Mutating a nanobody against a Flavobacterium 2'-5' RNA ligase

A phenylalanine set beside two leucines on a helix gave this site its most distinctive feature, a greasy patch with polar residues around it. The target was a 2'-5' RNA ligase from Flavobacterium, possibly just one domain of it, and the binder was a nanobody of 113 residues. All structures were computed, and every verdict on binding came from assessing those models rather than from measurement.

Target sequence: MKQIPMYSLVIFPYLEQQNLVKLFKKSLKTEIGWFGSFNSEAHITIINLESELALGLYLNRIKDFCKTITPHKVMFNSFNSFGNHTFYISPDDESQLYLNKIIITLHKFIGFEVKNANAHITIARGLDEERMKKAKQQFSSTIINFEFICNCICVRRFNEQTKQYSDIIEKINFK

Starting nanobody: EVQLVESGGGVVQPGGSLRLSCVASRIVSLSDAVAWYRQTPGNQRDWLATIYGFGVTSYADSVKGRFTVSRDNAKNTVYLQMNSLRPEDTALYYCRDDDRDYWGQGTLVTVSS

Predicted complex (target, then binder):
Amino acid sequence: MKQIPMYSLVIFPYLEQQNLVKLFKKSLKTEIGWFGSFNSEAHITIINLESELALGLYLNRIKDFCKTITPHKVMFNSFNSFGNHTFYISPDDESQLYLNKIIITLHKFIGFEVKNANAHITIARGLDEERMKKAKQQFSSTIINFEFICNCICVRRFNEQTKQYSDIIEKINFK
Amino acid sequence: EVQLVESGGGVVQPGGSLRLSCVASRIVSLSDAVAWYRQTPGNQRDWLATIYGFGVTSYADSVKGRFTVSRDNAKNTVYLQMNSLRPEDTALYYCRDDDRDYWGQGTLVTVSS
């Protein structure tokens, strides 16, 4: 039984930053082969909704919450990992606090609890110890400064044909 | 047919320097992800460095501090500046356009007295 959330609500960095992450993924694939998230556009996941029913129950409340969020400039400037399985780009400390607060407080506002948040931009998922070591070495000297105005959440639907969240169905502006 | 063309290889003494160049052989521009590799006989190609857009670069530990990758957009050229060369740097050097998956033919670097 496979359960892919029907909707993924995300923040996007600027298009040029998305394109650069795509190139990071292509360069990494040359060294370690294909990996999870290779075909996805760079994004920060805020919340996933499992079904049409879940979207119907929560979308208006999510919109109401977003009206209370003050837009903020954010910076993503480092590489990190979750265990040996996920290699990602991290925000700076100030941006981490801002984005994690959005994740935690949005979930709470609609009736859920998120114990810990780690807002991030995934490069590669489904790695192992050897491939993670190579990924870390490949980017160990790489300096990035992804700066963008965080001012909206985009609602994405999973597309069965592309096998990606390629259908953007709504853009929810902040305050 | 698009090909990448490396140049600047040659023979140099240990401790010397060389600058390699990479250009596309047709009218298309090099992408925002150009990498340098090297290969010795009987071995796989080793990744050395990549230059991306916006001044972003990545280096292998084996060349960090000695090699510098750079781009001249006006000349549509990517460079590899190699300093403090050692005999173990002797290899065939390739550039690769990581976005378009194009490889060059290679330029030979020999470091020997």
């Amino acid at each position: 039984m496979k359960q892919i959330p029907m909707y993924s609500l995300v923040i996007f960095p600027y298009l040029e930053q998305q394109n650069l992450v795509k190139l990071f993924k292509k360069s990494l694939k040359t060294e370690i082969g294909w990996f999870g998230s290779f075909n996805s556009e760079a994004h920060i996941t805020i919340i996933n909704l499992e079904s049409e029913l879940a979207l119907g129950l929560y979308l208006n409340r999510i919109k109401d919450f977003c009206k209370t969020i003050t837009p903020h400039k954010v910076m993503f400037n480092s590489f990190n990992s979750f265990g040996n399985h996920t290699f990602y780009i991290s925000p700076d400390d100030e941006s981490q606090l801002y984005l994690n607060k959005i994740i935690i407080t949005l979930h709470k506002f609609i009736g859920f609890e998120v114990k810990n948040a780690n807002a991030h931009i995934t490069i590669a998922r489904g790695l192992d110890e050897e491939r993670m070591k190579k990924a870390k070495q490949q980017f160990s000297s790489t300096i990035i400064n992804f700066e963008f105005i965080c001012n909206c959440i985009c609602v994405r639907r999973f597309n069965e044909q592309t096998k990606q969240y390629s259908d953007i169905i709504e853009k929810i502006n902040f305050k | 047919e698009v090909q990448l063309v490396e140049s600047g290889g040659g023979v140099v003494q240990p401790g010397g320097s060389l600058r390699l160049s990479c250009v596309a052989s047709r009218i298309v521009s090099l992408s925002d992800a150009v990498a340098w590799y090297r290969q010795t006989p009987g071995n796989q190609r080793d990744w050395l460095a990549t230059i991306y857009g916006f001044g972003v670069t990545s280096y292998a530990d084996s060349v960090k501090g000695r090699f510098t990758v750079s781009r001249d957009n006006a000349k549509n050229t990517v460079y590899l500046q190699m300093n403090s060369l050692r005999p173990e740097d002797t290899a065939l050097y390739y550039c690769r356009d990581d976005d378009r998956d194009y490889w060059g033919q290679g330029t030979l670097v020999t470091v020997s007295s």

Residues are numbered sequentially along each chain, without an antibody numbering scheme. In the starting model, the nanobody's CDR2 laid Y52 across the target's L20, L23, F24 and S27, and its residues 57 to 59 reached the target loop at S141 and T142. CDR3 met the helix at K26, S27 and T30, while the framework residues Y37, W47 and K64 lined the edges. Each candidate carried mutations in the nanobody and was compared with the working design, the best one up to that point.

Candidate 1 carried D99E in CDR3 and ranked lower. D99 had rested against the target's L23 and formed a salt bridge with K26. Glutamate kept the L23 contact but made a backbone hydrogen bond to K26 in place of the bridge. The charge was the same, so the extra length may have misplaced the acid in this setting.

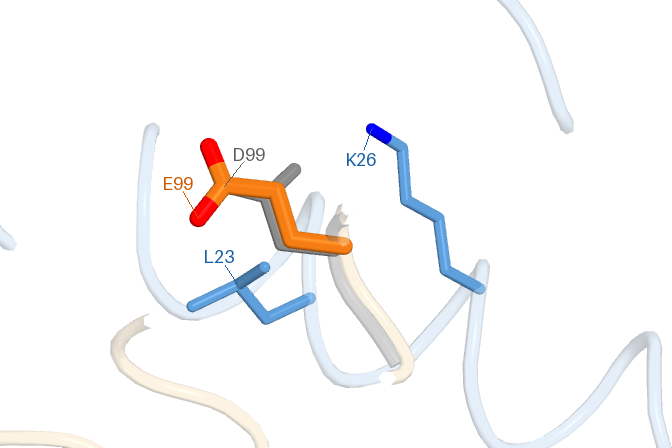
D99E beside the target's L23 and K26, with the old side chain gray, the new one orange and target residues blue. These views use one predicted model apiece and draw its polar contacts as dashes; the text counts only contacts that most of the models share.

Candidate 2 combined F54I and Y59L in CDR2 and ranked far lower. F54 had leaned on the target's E16, and Y59 had made a backbone hydrogen bond with S141. The model could no longer place the nanobody reliably. Both mutations replaced a flat ring with a branched chain, but their effects could not be separated.

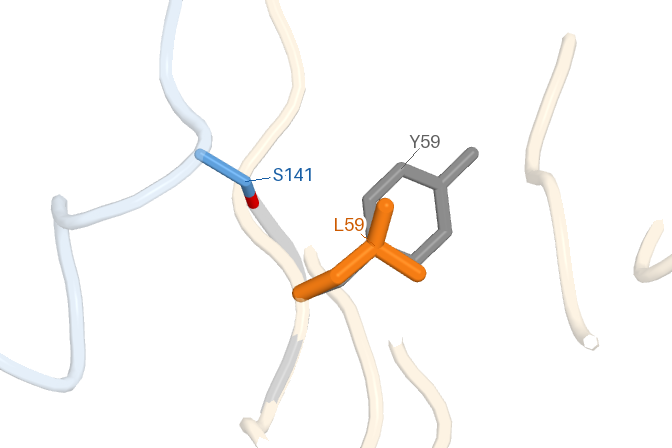
Y59L near the target's S141.

With V56A, T57P, Y59K and D98S, candidate 3 also ranked far lower. These positions had touched the target's F24, T142, S141 and S27, respectively, and no dependable binding arrangement remained. Proline lacks an amide hydrogen and may have upset the backbone bond between T57 and the target's T142, though any of the mutations could have contributed.

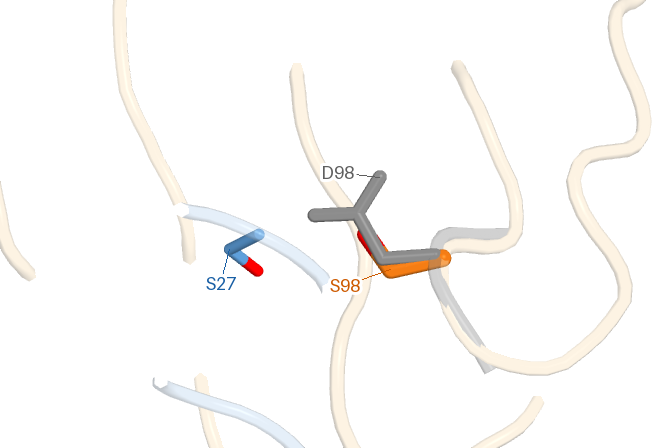
D98S by the target's S27, overlaid on the earlier design's pose.

Y52D and S58G sent candidate 4 far down the ranking. Y52 had covered the hydrophobic patch and hydrogen bonded to the target's S27, while S58 had bonded to T142. The new complex was too uncertain to interpret, but burying a small charged group against leucines and a phenylalanine would be expected to cost a good deal.

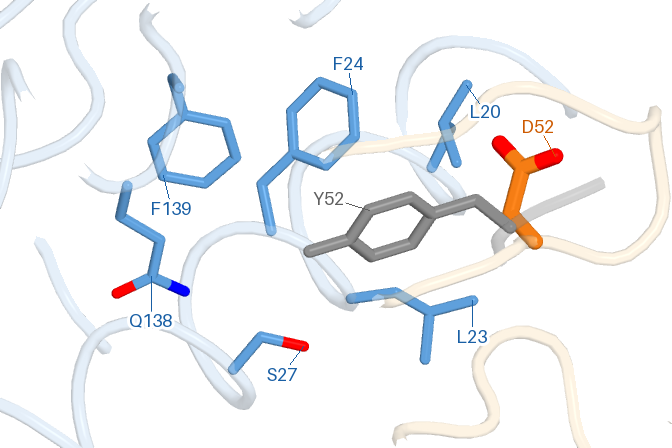
Y52D among the target's L20, L23, F24 and S27, overlaid on the earlier pose.

Candidate 5, with G53D and D98S, ranked far below the working design. G53 had only grazed the target's L20, whereas D98 had lain against S27 and hydrogen bonded to it. No trustworthy placement emerged. An acid beside the leucine was one possible cause, and the loss of the acid at 98 was another.

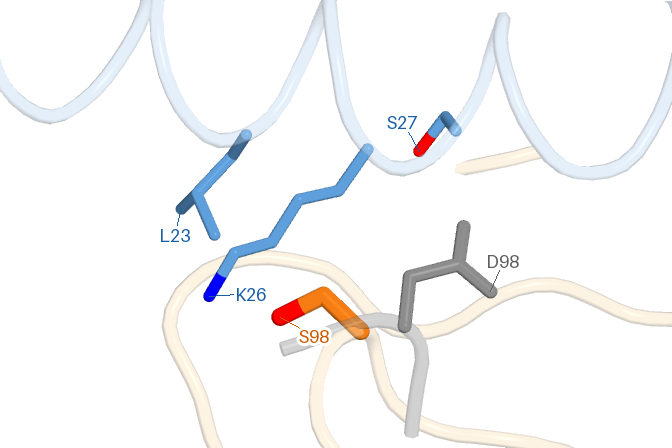
D98S near the target's L23, K26 and S27, overlaid on the earlier pose.

Candidate 6 brought together Y52R, T57V, S58E and D99E, and it ranked much lower. The original residues had engaged the target's hydrophobic patch, T142 and K26, and the mutant's position on the target was left unresolved. Arginine offered a charge where the surface was largely nonpolar, a plausible mismatch among several simultaneous changes.

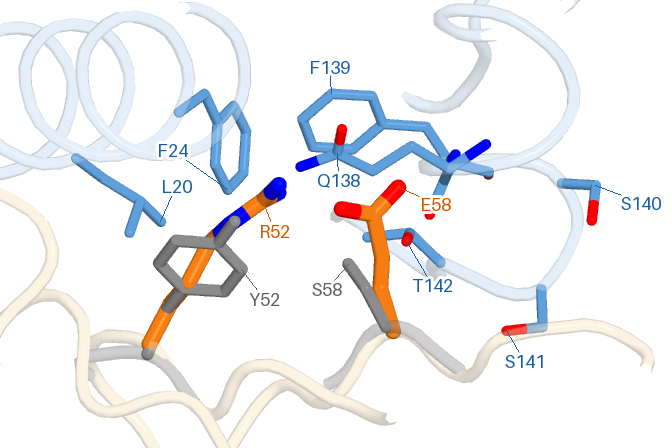
Y52R and S58E by the target's L20, F24 and residues 138 to 142, overlaid on the earlier pose.

The pair T50Q and Y59H left candidate 7 far lower in rank. T50 had just brushed the target's S27, and Y59 had made its backbone bond with S141. The prediction gave no convincing complex. A longer side chain at 50 may have crowded the interface, but the old contacts did not settle the cause.

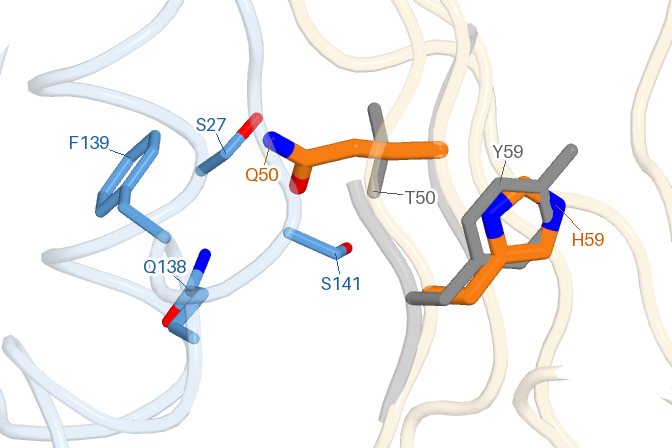
T50Q and Y59H near the target's S27, Q138, F139 and S141, overlaid on the earlier pose.

Candidate 8 carried Y52V alone and ranked far lower. Losing the tyrosine that spanned the target's L20, L23, F24 and S27 was enough to make the whole placement unreliable. Valine is hydrophobic too, so the position appeared to need the breadth of a ring as well as a nonpolar surface.

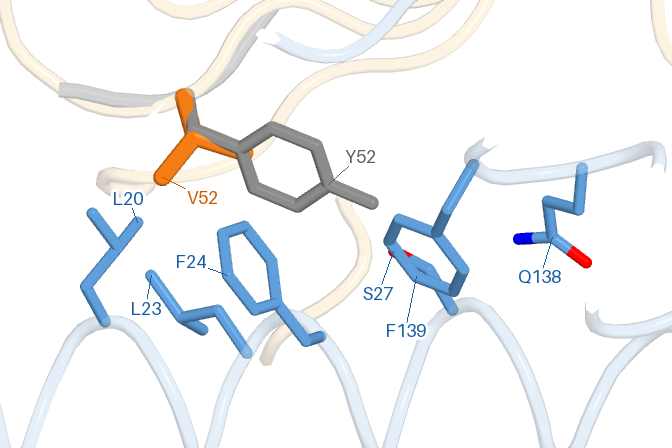
Y52V facing the target's L20, L23, F24 and S27, overlaid on the earlier pose.

D32S, Y52F, F54I and D98S made up candidate 9, which ranked lower. F52 covered the same patch as tyrosine without the hydrogen bond, and S32 stayed at the fringe of the target's L23. I54 lost hold of E16, and S98 exchanged S27 for a contact with K26, which D99 now also pressed against. The nanobody's A33 lost its contact with L23, and its T57 and R96 lost their bonds to T142 and T30. The losses were too scattered to assign to one mutation.

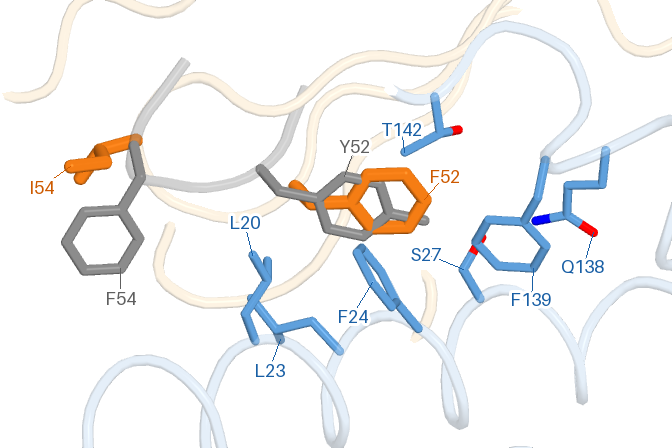
Y52F and F54I near the target's L20, L23, F24, S27 and T142.

Candidate 10 paired Y52F with G53P and ranked higher, becoming the working design. F52 kept the patch covered, and P53 settled against the target's L23, where glycine had merely skimmed L20. Proline added nonpolar surface and may have stiffened CDR2. The gain came despite the loss of hydrogen bonds from the nanobody's residues 52, 58 and 59, and of the contact between its A33 and L23.

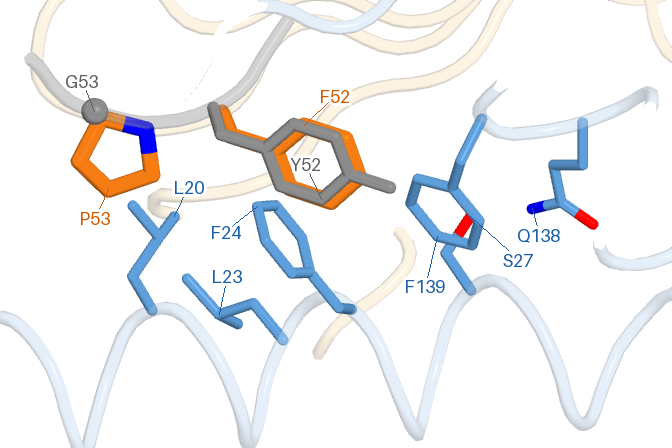
Y52F and G53P against the target's L20, L23, F24 and S27.

Candidate 11 added A33K, F52V, S58E and Y59L and ranked far lower. A33 had been at the edge of the target's L23, and S58 and Y59 had lightly touched the region around Q138 and S141. The model found no credible fit. Removing the ring at 52 was the likeliest cause, since valine there had already been damaging alone.

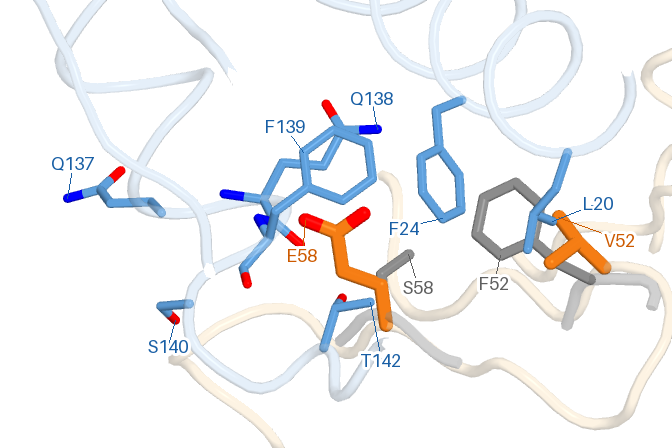
F52V and S58E near the target's L20, F24, Q138 and T142, overlaid on the earlier pose.

With P53I, F54G, D98L and D99E, candidate 12 ranked about level, and the working design stayed. I53 slipped off the target's L23 and only grazed L20, G54 gave up E16, and E99 touched L23 but lacked the salt bridge to K26. In return, L98 sat closely against S27, and the nanobody's A33 regained L23 while its Y37 bonded to T30. Gains and losses may have cancelled.

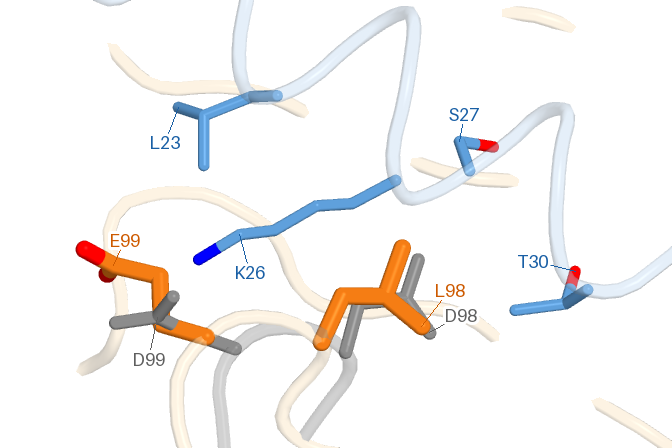
D99E and D98L beside the target's L23, K26, S27 and T30.

Candidate 13 reversed one mutation with F52Y and ranked about the same, so it was not carried forward. The hydroxyl bonded to the target's S27 again. The nanobody's A33, S58 and Y59 recovered their starting contacts, while its K64 lost a bond to S140. Either ring therefore seemed adequate, which pointed to G53P as the main source of candidate 10's gain.

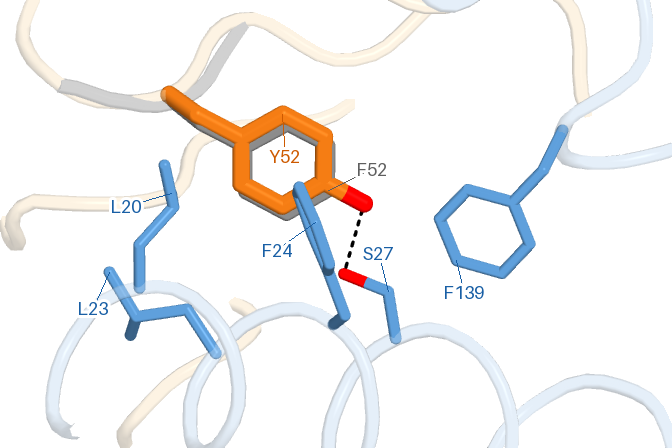
F52Y over the target's L20, L23, F24, S27 and F139.

The single mutation D98V ranked candidate 14 higher and was kept. In the working design, D98 had been only loosely in touch with the target's S27. Valine fitted against both S27 and K26, and the nanobody's A33, P53 and R96 gained close contacts with L23, L20 and T30, respectively. Lysine has a long hydrocarbon stem, so a compact nonpolar neighbor probably suited this spot better than an acid with no firm partner.

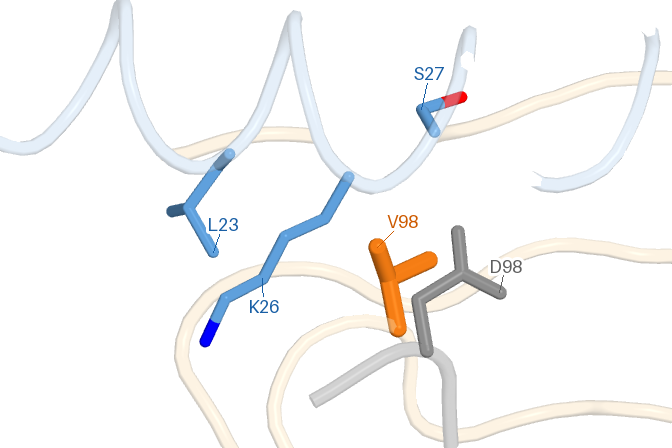
D98V beside the target's L23, K26 and S27.

Candidate 15 introduced F52N, S58G, R96K and D99E, and fell far lower in rank. F52 had by then also reached the target's F139, R96 had lain against T30 and bonded to it, D99 had bridged to K26, and S58 had been marginal. The mutant could not be positioned with any certainty. Small, polar asparagine fitted the pattern of poor substitutes at 52, although it was not tested alone.

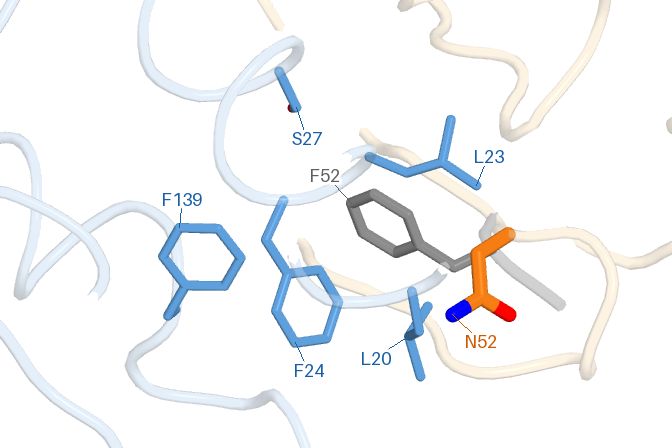
F52N among the target's L20, L23, F24, S27 and F139, overlaid on the earlier pose.

P53K, F54V, S58A and D99L gave candidate 16 a much lower rank. P53 had touched the target's L20 and L23, F54 had met E16, and D99 had paired with K26. No reliable complex was predicted. Placing a charge by the leucines and removing the acid opposite the lysine could each have hurt.

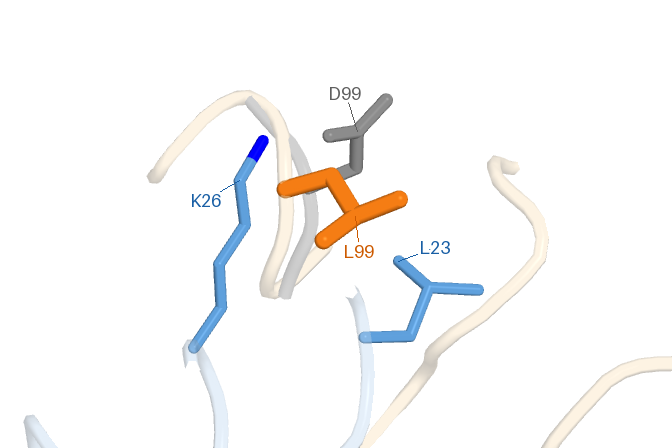
D99L near the target's L23 and K26, overlaid on the earlier pose.

Candidate 17, carrying A33W, T50S, T57Y and S58E, ranked far lower. A33 had nestled against the target's L23 and T57 had made a backbone bond with T142, while T50 and S58 had touched the target only lightly. The placement became doubtful, perhaps because tryptophan could not fit where a methyl group had sufficed.

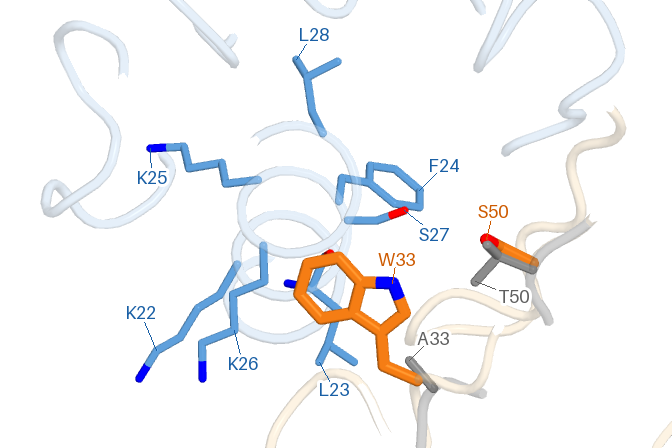
A33W and T50S along the target's K22 to L28, overlaid on the earlier pose.

Candidate 18 combined S31G, V34M, G55N and D99E, ranked higher and became the working design. Positions 31, 34 and 55 made no lasting target contact before or after. E99 kept the salt bridge and the contact with the target's L23, and now also lay along K26. The nanobody's Y37 gained a hydrogen bond to T30 as its R96 lost one, and P53 lost touch with L20. Because D99E alone had lowered the starting design's rank, any benefit from it presumably depended on the surrounding mutations, which may have reshaped the loops.

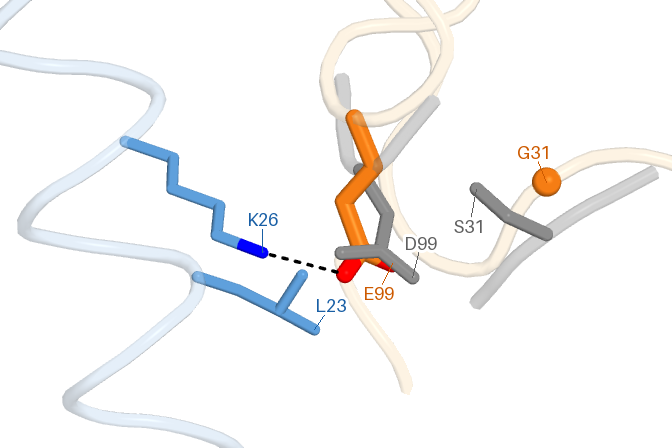
D99E and S31G, shown with the target's L23 and K26.

Candidate 18 was the best design overall. It carried S31G, V34M, Y52F, G53P, G55N, D98V and D99E, ranked far higher than the start, and had a confidently predicted interface.

Final nanobody: EVQLVESGGGVVQPGGSLRLSCVASRIVSLGDAMAWYRQTPGNQRDWLATIFPFNVTSYADSVKGRFTVSRDNAKNTVYLQMNSLRPEDTALYYCRDVERDYWGQGTLVTVSS

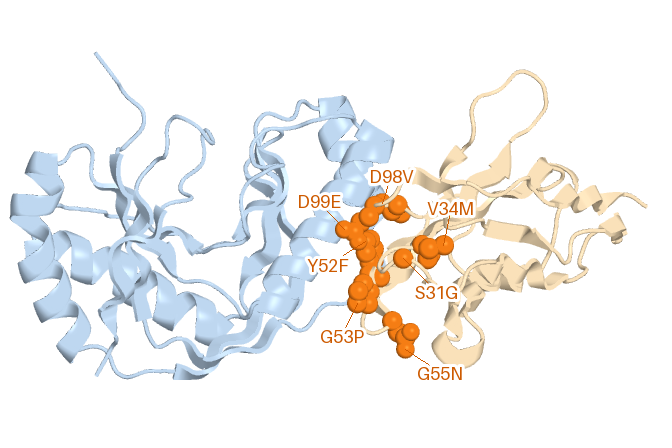
The final complex, with the target pale blue, the nanobody pale orange and side chains that differ from the start as orange spheres.

For this target, the predictions favored an aromatic ring at nanobody position 52, either phenylalanine or tyrosine, spread over the target's L20, L23 and F24. Around it they favored modest nonpolar side chains, with proline at 53 against the target's L23 and valine at 98 against K26 and S27. An acid at 99 suited the target's K26, with the choice of aspartate or glutamate depending on context. The final model also retained the nanobody's A33, V56, T57 and R96, facing L23, F24, T142 and T30, and its framework residues Y37, W47 and K64, although none was tested by a lone mutation. The clearest thing to avoid was losing the ring at 52. Charges at 53, large residues at 33 and changes across 57 to 59 also accompanied much poorer predicted binding, but only ever alongside other mutations.